# Side-chain requirements of a minibinder against bacterial nitrite reductase

A surface made largely of loops poses a mixed chemical problem. A binder must cover exposed hydrophobic groups, find partners for backbone groups that would otherwise face water, and accommodate the charges in between. The site studied here, on a bacterial nitrite reductase, set leucines, prolines and a tryptophan among glycine-containing loops and arginines.

Target sequence: MIPVERIPHPGRGANFVDPENGPVWATSALGNANITLIGTDPEGHPDNAFKVVRILEGQGGGSLFIKTHPKSTNLWVDTPLNPASDKAQSVAVFDVNNLDAGYEVLPIAEWADLGPGPKRIVQPEYNMEGDEVWFSVWSGMEEESAIVIVDDKTRELKHVIKGDKIVTPTGKFNNYNTRNEVY

Starting sequence of the 67-residue minibinder: SLDYSFLTEKQRQMLADIQAGEKTNQEILDEYGDEDLFVALMMIYIEYEMGYFESDEEYLEELRRLN

Folding the sequences together gives this model.
């Protein structure tokens, strides 16, 4: 059994097509709100390849995961290591076809409707179809944990799964996701 | 207070800054230049604050694994 690593930042990159700059790889930051887009298409966009073509401003630093799906126009950015509770308890989402409009903040922890203790929202994951994005709600040990499922097209709450306490966000959340192929 | 003497000075100082909550993530990262250590300490401290360790000794043992 391979031990779960506490240090690596898996999923800190997402690929999509920026209508203005072509194919890009986006990465979020621990330290600040920057989301950096790097060109990835040397054949179709040679002037952009392997260069920073755009910097988006997210809701803050402390991001561990950034995620999209080939069938989606949404780019999701978590901030679970942000020192501000409102940012740790929510996620930012961009429309990849309208990046200049900025992000929307979704209050994922509030939708989970758990106890009043601290919450952190971690690790957007898509279902196989790419029409649902699942968020792990990391709660205090004395409270239930949850998975919040959001309709990717509408960005509205679809379902909340409450259950036994989940382990740390460093990969142990995958127990529920192994029932479905996630992207 | 807890005995952190088994940590290096860099580890102790970064953990103290995390615990105090007076610096931004960027200020800590700029001062210490160590993203991997920052994530490890932040995660262990968050787990401690959220009650995931059964005792202070269990928390300190997890910190010892940094070395």

All structures were computed, and the effect of each mutation was deduced from the predicted interface rather than measured. Each variant was compared with the parent sequence, meaning the best design up to that point. Mutations always refer to the binder.

In the starting model, the binder's second helix met the target loop containing Leu30 and Gly31. Its third helix ran from target Leu30 past Leu81 to Trp138, and the following loop lay against target Ser139, Gly140 and Met141.

## 1. Glu47Ile

The predicted outcome of Glu47Ile for engagement of the target was a loss. Glu47, in the third helix, had formed a salt bridge with target Arg6, which isoleucine cannot make. The variant could not be placed reliably on the target, leaving it unclear whether the missing charge or the short, branched replacement was responsible.

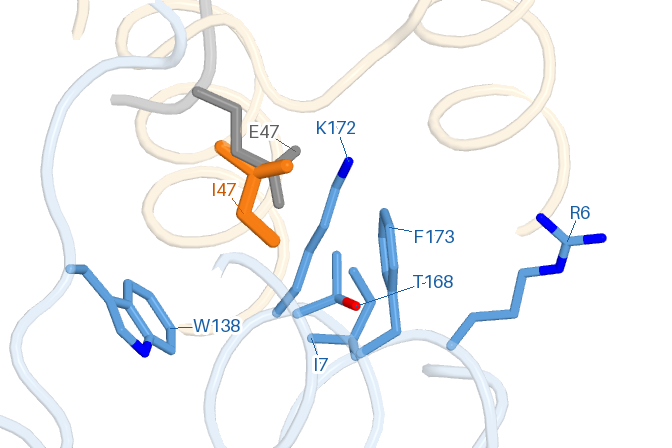
Glu47Ile near target Arg6, Trp138 and Thr168, with the old side chain in gray, the new one in orange and target residues in blue. Dashes in these pictures mark polar contacts in a single prediction; a bond that most other predictions lack is treated as absent in the text.

## 2. Asp36Met and Val39Ile

With Asp36Met and Val39Ile introduced, the predicted affinity of the binder fell. In the third helix, Val39 had rested against target Leu30, while Asp36 had no consistent partner. Both replacements added hydrophobic bulk, but no dependable binding mode emerged, and this variant alone could not separate their effects.

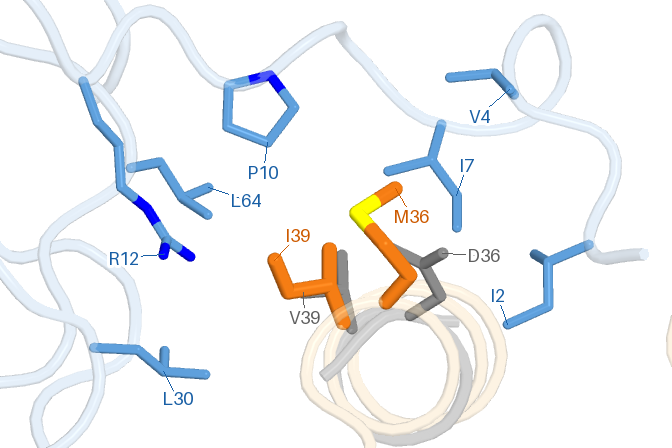
Asp36Met and Val39Ile with target Ile7, Arg12, Leu30 and Leu64.

## 3. Glu35Lys

On the matter of Glu35Lys, modelled binding suffered severely. Glu35, early in the third helix, had lain against target Leu30, and the variant's position on the target was uncertain. Lysine retains a hydrocarbon stem but reverses the charge, which may be unfavorable at a site bearing several arginines.

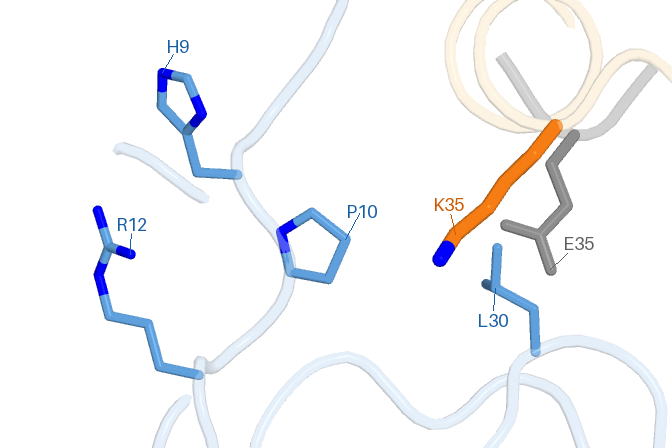
Glu35Lys with target His9, Arg12 and Leu30.

## 4. Ile46Gln

Ile46Gln resulted in a loss of predicted engagement. Ile46, in the third helix, had packed against target Arg120 and Trp138, and no convincing complex was obtained with glutamine. A tryptophan ring and an arginine stem offer nonpolar surface, which a flexible, polar amide probably covered less well.

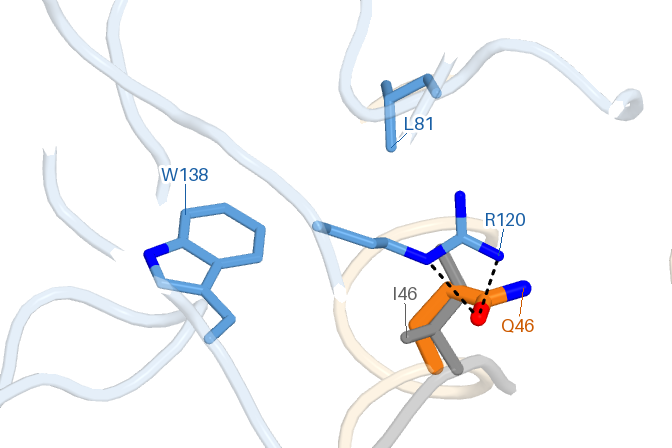
Ile46Gln with target Leu81, Arg120 and Trp138.

## 5. Glu47Leu and Glu62Asp

When Glu47Leu and Glu62Asp were introduced, the computed affinity fell sharply. Both glutamates had formed salt bridges with target Arg6, with Glu62 also packing against it from the fourth helix. Leucine removed one charge and aspartate shortened the reach of the other. The variant had no well-defined placement, and neither mutation could be singled out.

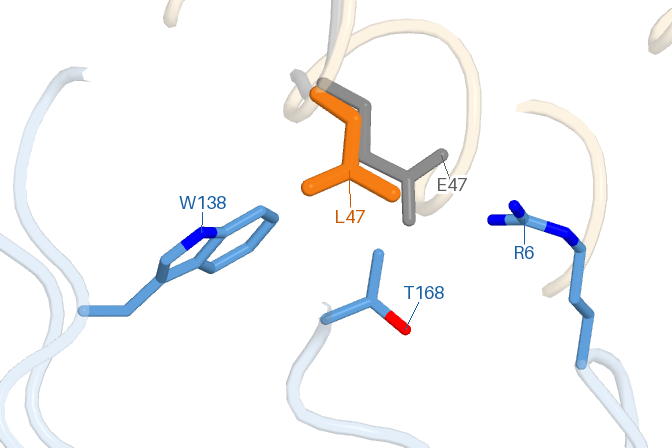
Glu47Leu, with the variant laid onto the earlier design's pose, near target Arg6, Trp138 and Thr168.

## 6. Ile46Val

In the case of Ile46Val, predicted binding suffered. Valine kept the branching and hydrophobicity of the isoleucine that had touched target Arg120 and Trp138, but was one carbon smaller, and the docking became unreliable. Together with the glutamine result, this suggested that the position needed both nonpolar character and sufficient reach.

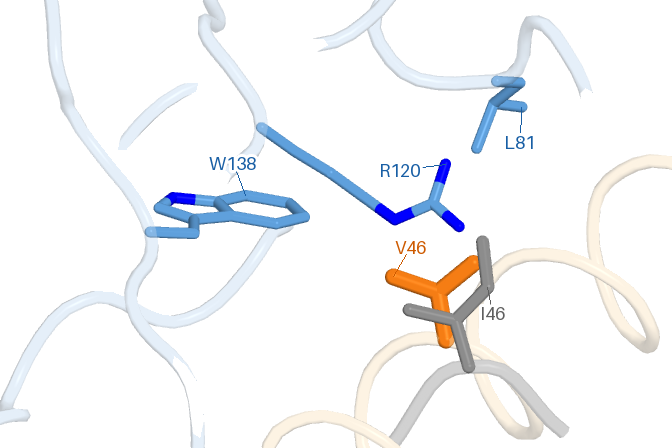
Ile46Val with target Leu81, Arg120 and Trp138.

## 7. Gln26Ile and Ile44Asp

The predicted outcome of Gln26Ile with Ile44Asp was a large loss. Gln26, in the second helix, had packed on target Gly31, shared a backbone hydrogen bond with it and hydrogen-bonded to target Asn32. Ile44, in the third helix, had only grazed target Arg6. No trustworthy pose was found. Removing the amide or placing a charge at a hydrophobic position could each have contributed.

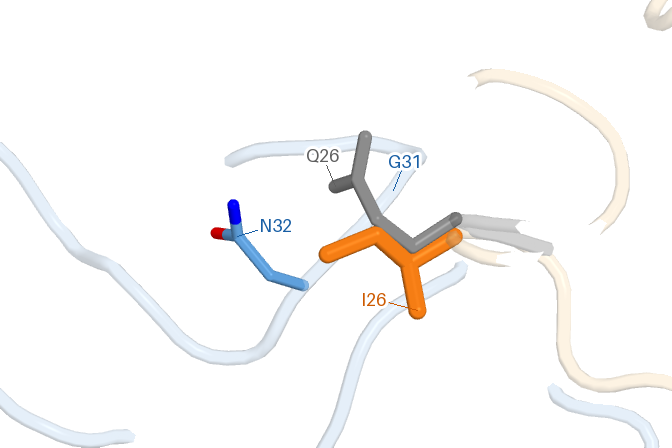
Gln26Ile with target Gly31 and Asn32.

## 8. Glu47Arg

With Glu47Arg introduced, the predicted affinity rose substantially. The salt bridge from this position to target Arg6 was gone, and the binder shifted, with Arg47 lying against target Pro169 and Thr170. Binder Met50 gained packing on target Lys119 and Arg120, and binder Tyr52 on target Thr168.

The original salt bridge was therefore dispensable, although isoleucine had not compensated for its removal. Arginine may have suited the position because its long stem could reach the proline loop while its charged end remained hydrated. This variant became the parent sequence.

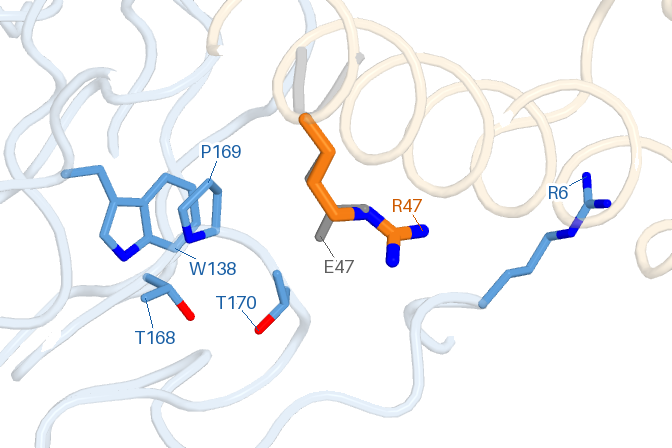
Glu47Arg with target Arg6, Trp138, Pro169 and Thr170.

## 9. Asp34Ser and Met42Trp

As for Asp34Ser and Met42Trp, modelled binding improved. Position 34, in the loop before the third helix, had no persistent target contact before or after. Within that helix, Met42 had touched only target Leu81, whereas Trp42 also reached target Pro83 and Arg120. Binder Ile46 regained packing on target Trp138 as well.

The broad indole ring offered a plausible explanation, since it suits proline rings and arginine side chains, but neither mutation was tested alone. Both joined Arg47 in the parent sequence.

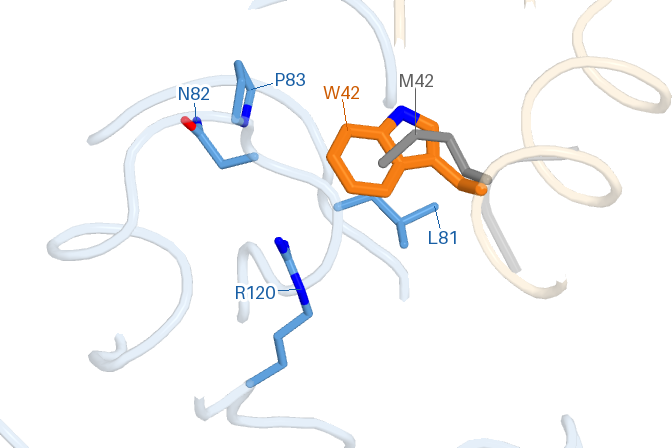
Met42Trp with target Leu81, Pro83 and Arg120.

## 10. Phe38Tyr

Phe38Tyr brought a large loss in predicted engagement. In the parent sequence, Phe38 of the third helix packed against target Leu30, but the variant could not be positioned with confidence. The added hydroxyl may have been crowded, or buried without a hydrogen-bonding partner.

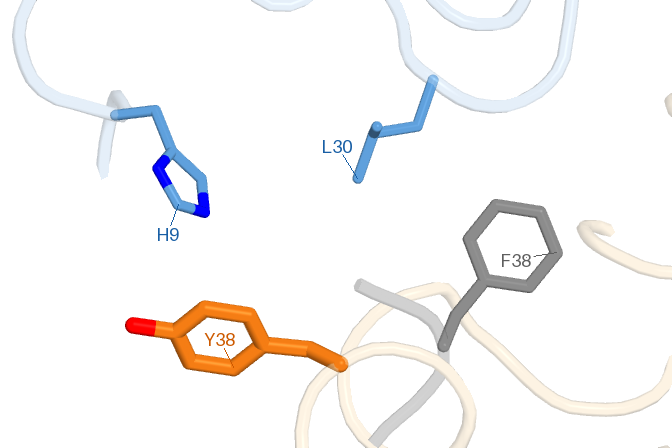
Phe38Tyr, with the variant laid onto the earlier design's pose, near target His9 and Leu30.

## 11. Asn25Leu

Once Asn25Leu was introduced, the computed affinity dropped steeply. Asn25, in the second helix, had packed on target Gly31 and hydrogen-bonded to the backbone of target Leu30 and Leu81, bridging two loops. Leucine is similar in size but cannot form these bonds, which probably explained why no settled binding mode remained.

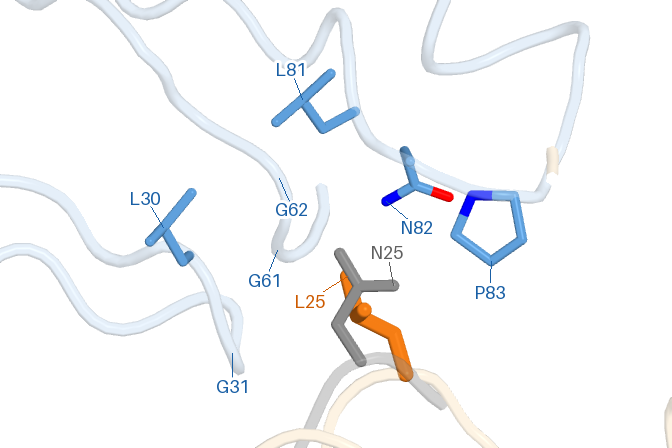
Asn25Leu, with the variant laid onto the earlier design's pose, near target Leu30, Gly31 and Leu81.

## 12. Phe38Lys

On the matter of Phe38Lys, predicted binding suffered badly. A flexible, charged chain replaced the ring that had covered target Leu30, and the modelled complex was again unreliable. Taken with tyrosine, lysine suggested that this position favored a wholly nonpolar side chain.

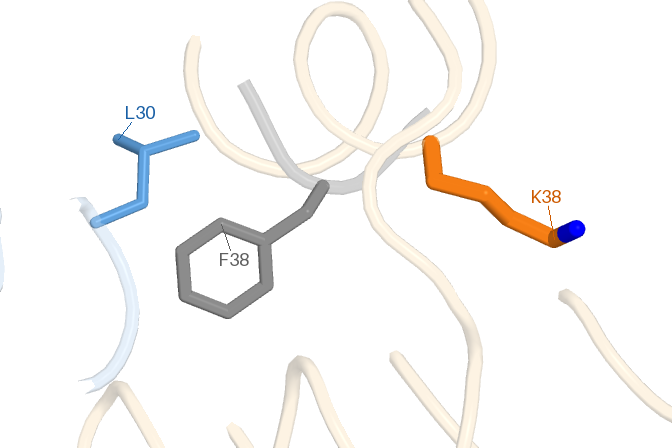
Phe38Lys, with the variant laid onto the earlier design's pose, near target Leu30.

## 13. Asn25Met and Val39Ile

The computed outcome of Asn25Met with Val39Ile was a large loss. Ile39 kept valine's contact with target Leu30. Met25 packed on target Leu30, Gly31, Gly62, Leu81 and Pro83, but lacked asparagine's hydrogen bonds. Binder Trp42 gained a hydrogen bond to the target Leu81 backbone while losing target Arg120, and binder Ile46 lost target Trp138 and Pro169. As with Asn25Leu, a nonpolar side chain appeared to be a poor substitute for the amide, despite its wider packing.

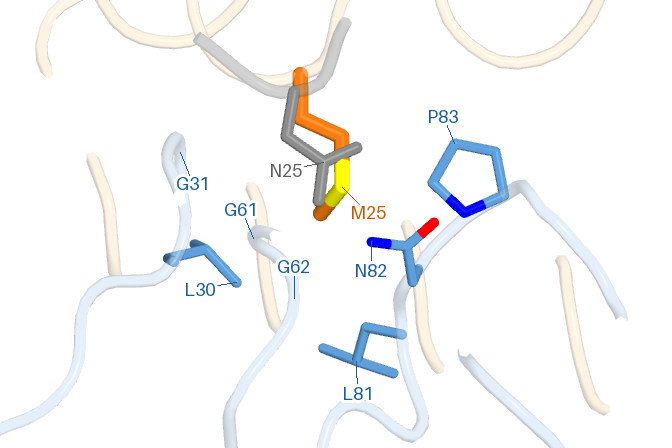
Asn25Met with target Leu30, Gly31, Gly62, Leu81 and Pro83.

## 14. Met50Thr and Gly51Ile

With Met50Thr and Gly51Ile introduced, the predicted affinity fell markedly. Met50, at the end of the third helix, had spanned target Pro118 to Arg120 and Trp138 to Gly140, with a backbone hydrogen bond to target Met141. Gly51, in the next loop, had only brushed that methionine.

The variant adopted a different pose, with both new residues making marginal contact around target Lys172. Threonine may have been too short to replace methionine, or isoleucine may have strained a turn suited to glycine.

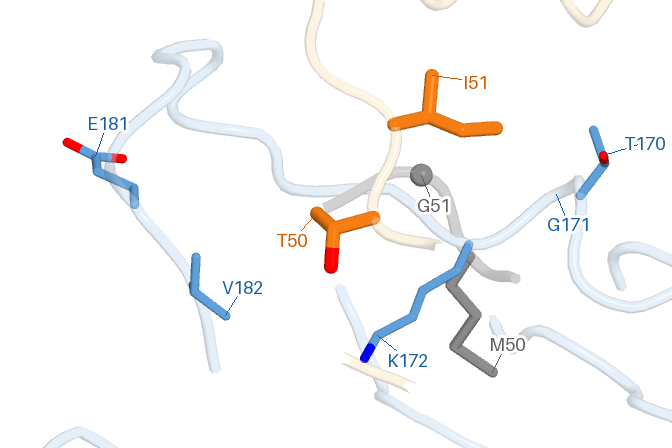
Met50Thr and Gly51Ile, with the old binder laid onto the new pose, near target Thr170, Gly171 and Lys172.

## 15. Val39Leu

In the case of Val39Leu, modelled binding suffered. Leucine still touched target Leu30. Binder Ile46 gained packing on target Leu81, while binder Glu49 gained packing on target Pro118 and a salt bridge with target Arg120. These added contacts did not explain the decline.

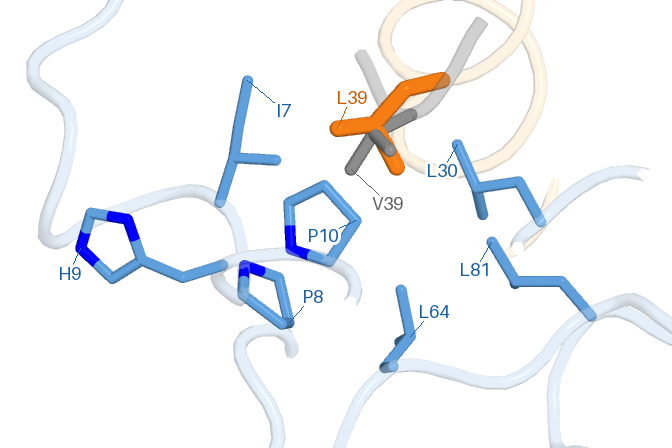
Val39Leu with target His9, Leu30, Leu64 and Leu81.

## 16. Val39Ile

The predicted outcome of Val39Ile alone was essentially no change, and the parent sequence was retained. Isoleucine preserved the contact with target Leu30 and, unlike leucine, shared valine's branching near the backbone, which may be the preferred shape here. The result pointed to Asn25Met as the cause of the loss in variant 13. It also implicated Asp36Met in variant 2, though less firmly because that parent sequence differed.

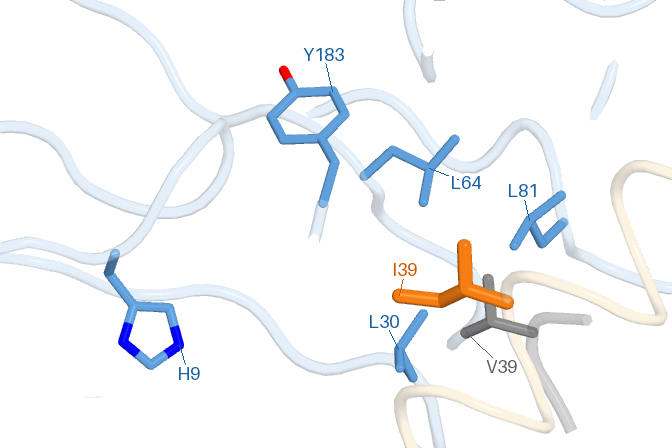
Val39Ile with target His9, Leu30, Leu64 and Leu81.

## 17. Glu35Arg

After Glu35Arg was introduced, the computed affinity fell. In the current parent sequence, Glu35 both touched target Leu30 and formed a salt bridge with target Arg6. Arginine kept the packing but lost the ionic pairing. Since lysine had also been unfavorable, positive charge seemed poorly suited to this position.

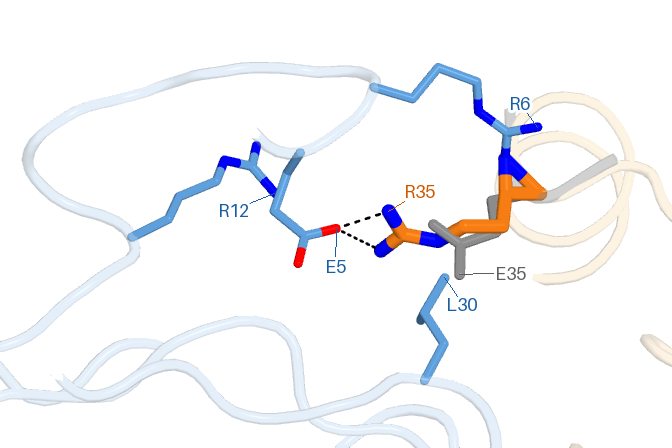
Glu35Arg with target Arg6, Arg12 and Leu30.

## 18. Met43Thr

As for Met43Thr, predicted binding suffered greatly. Met43 had extended from the third helix to target Trp138 and Pro169, whereas threonine made only glancing contact with target Leu81. Binder Ile46 also lost target Pro169, and binder Tyr52 lost target Thr168. The short, polar replacement apparently left this part of the interface unsupported.

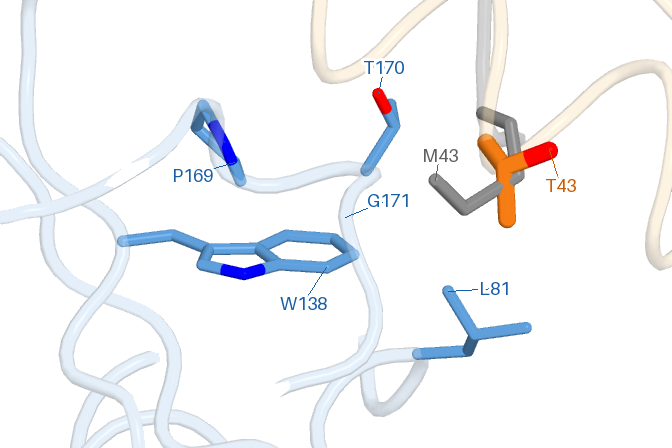
Met43Thr with target Leu81, Trp138 and Pro169.

## The resulting design and the requirements of the site

The best design was variant 9, carrying Asp34Ser, Met42Trp and Glu47Arg. Its interface was modelled with confidence, and its predicted binding was far better than that of the starting design.

Final sequence: SLDYSFLTEKQRQMLADIQAGEKTNQEILDEYGSEDLFVALWMIYIRYEMGYFESDEEYLEELRRLN

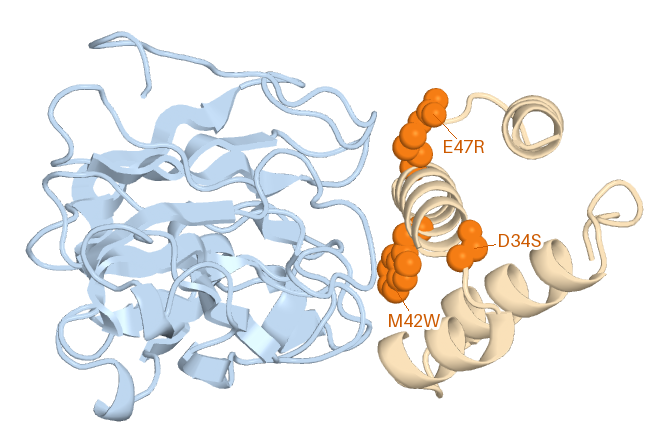
The whole final complex, with the target in pale blue, the binder in pale orange and the side chains that differ from the start as orange spheres.

Around target Leu30, the predictions favored an amide at binder position 25 to bond with the loop backbones, phenylalanine at 38, valine or isoleucine at 39, and glutamate at 35 to pair with target Arg6.

Around target Trp138 and Pro169, they favored nonpolar side chains with adequate reach, namely Met43 and Ile46, together with the long, polar-tipped Arg47. Binder Trp42, against target Leu81, Pro83 and Arg120, was supported only jointly with Ser34. Binder Gln26 and Met50 also carried the interface but were changed only in paired mutations, while Leu29 and Tyr52 made contacts that went untested.

The predictions argued against hydrophobic replacements at binder position 25, positive charge at 35, polar groups at 38, leucine at 39, shorter or polar side chains at 43 and 46, and isoleucine at 47. Overall, they favored nonpolar packing of the right shape with the backbone-binding amide preserved, and additional contacts alone did not ensure a better design.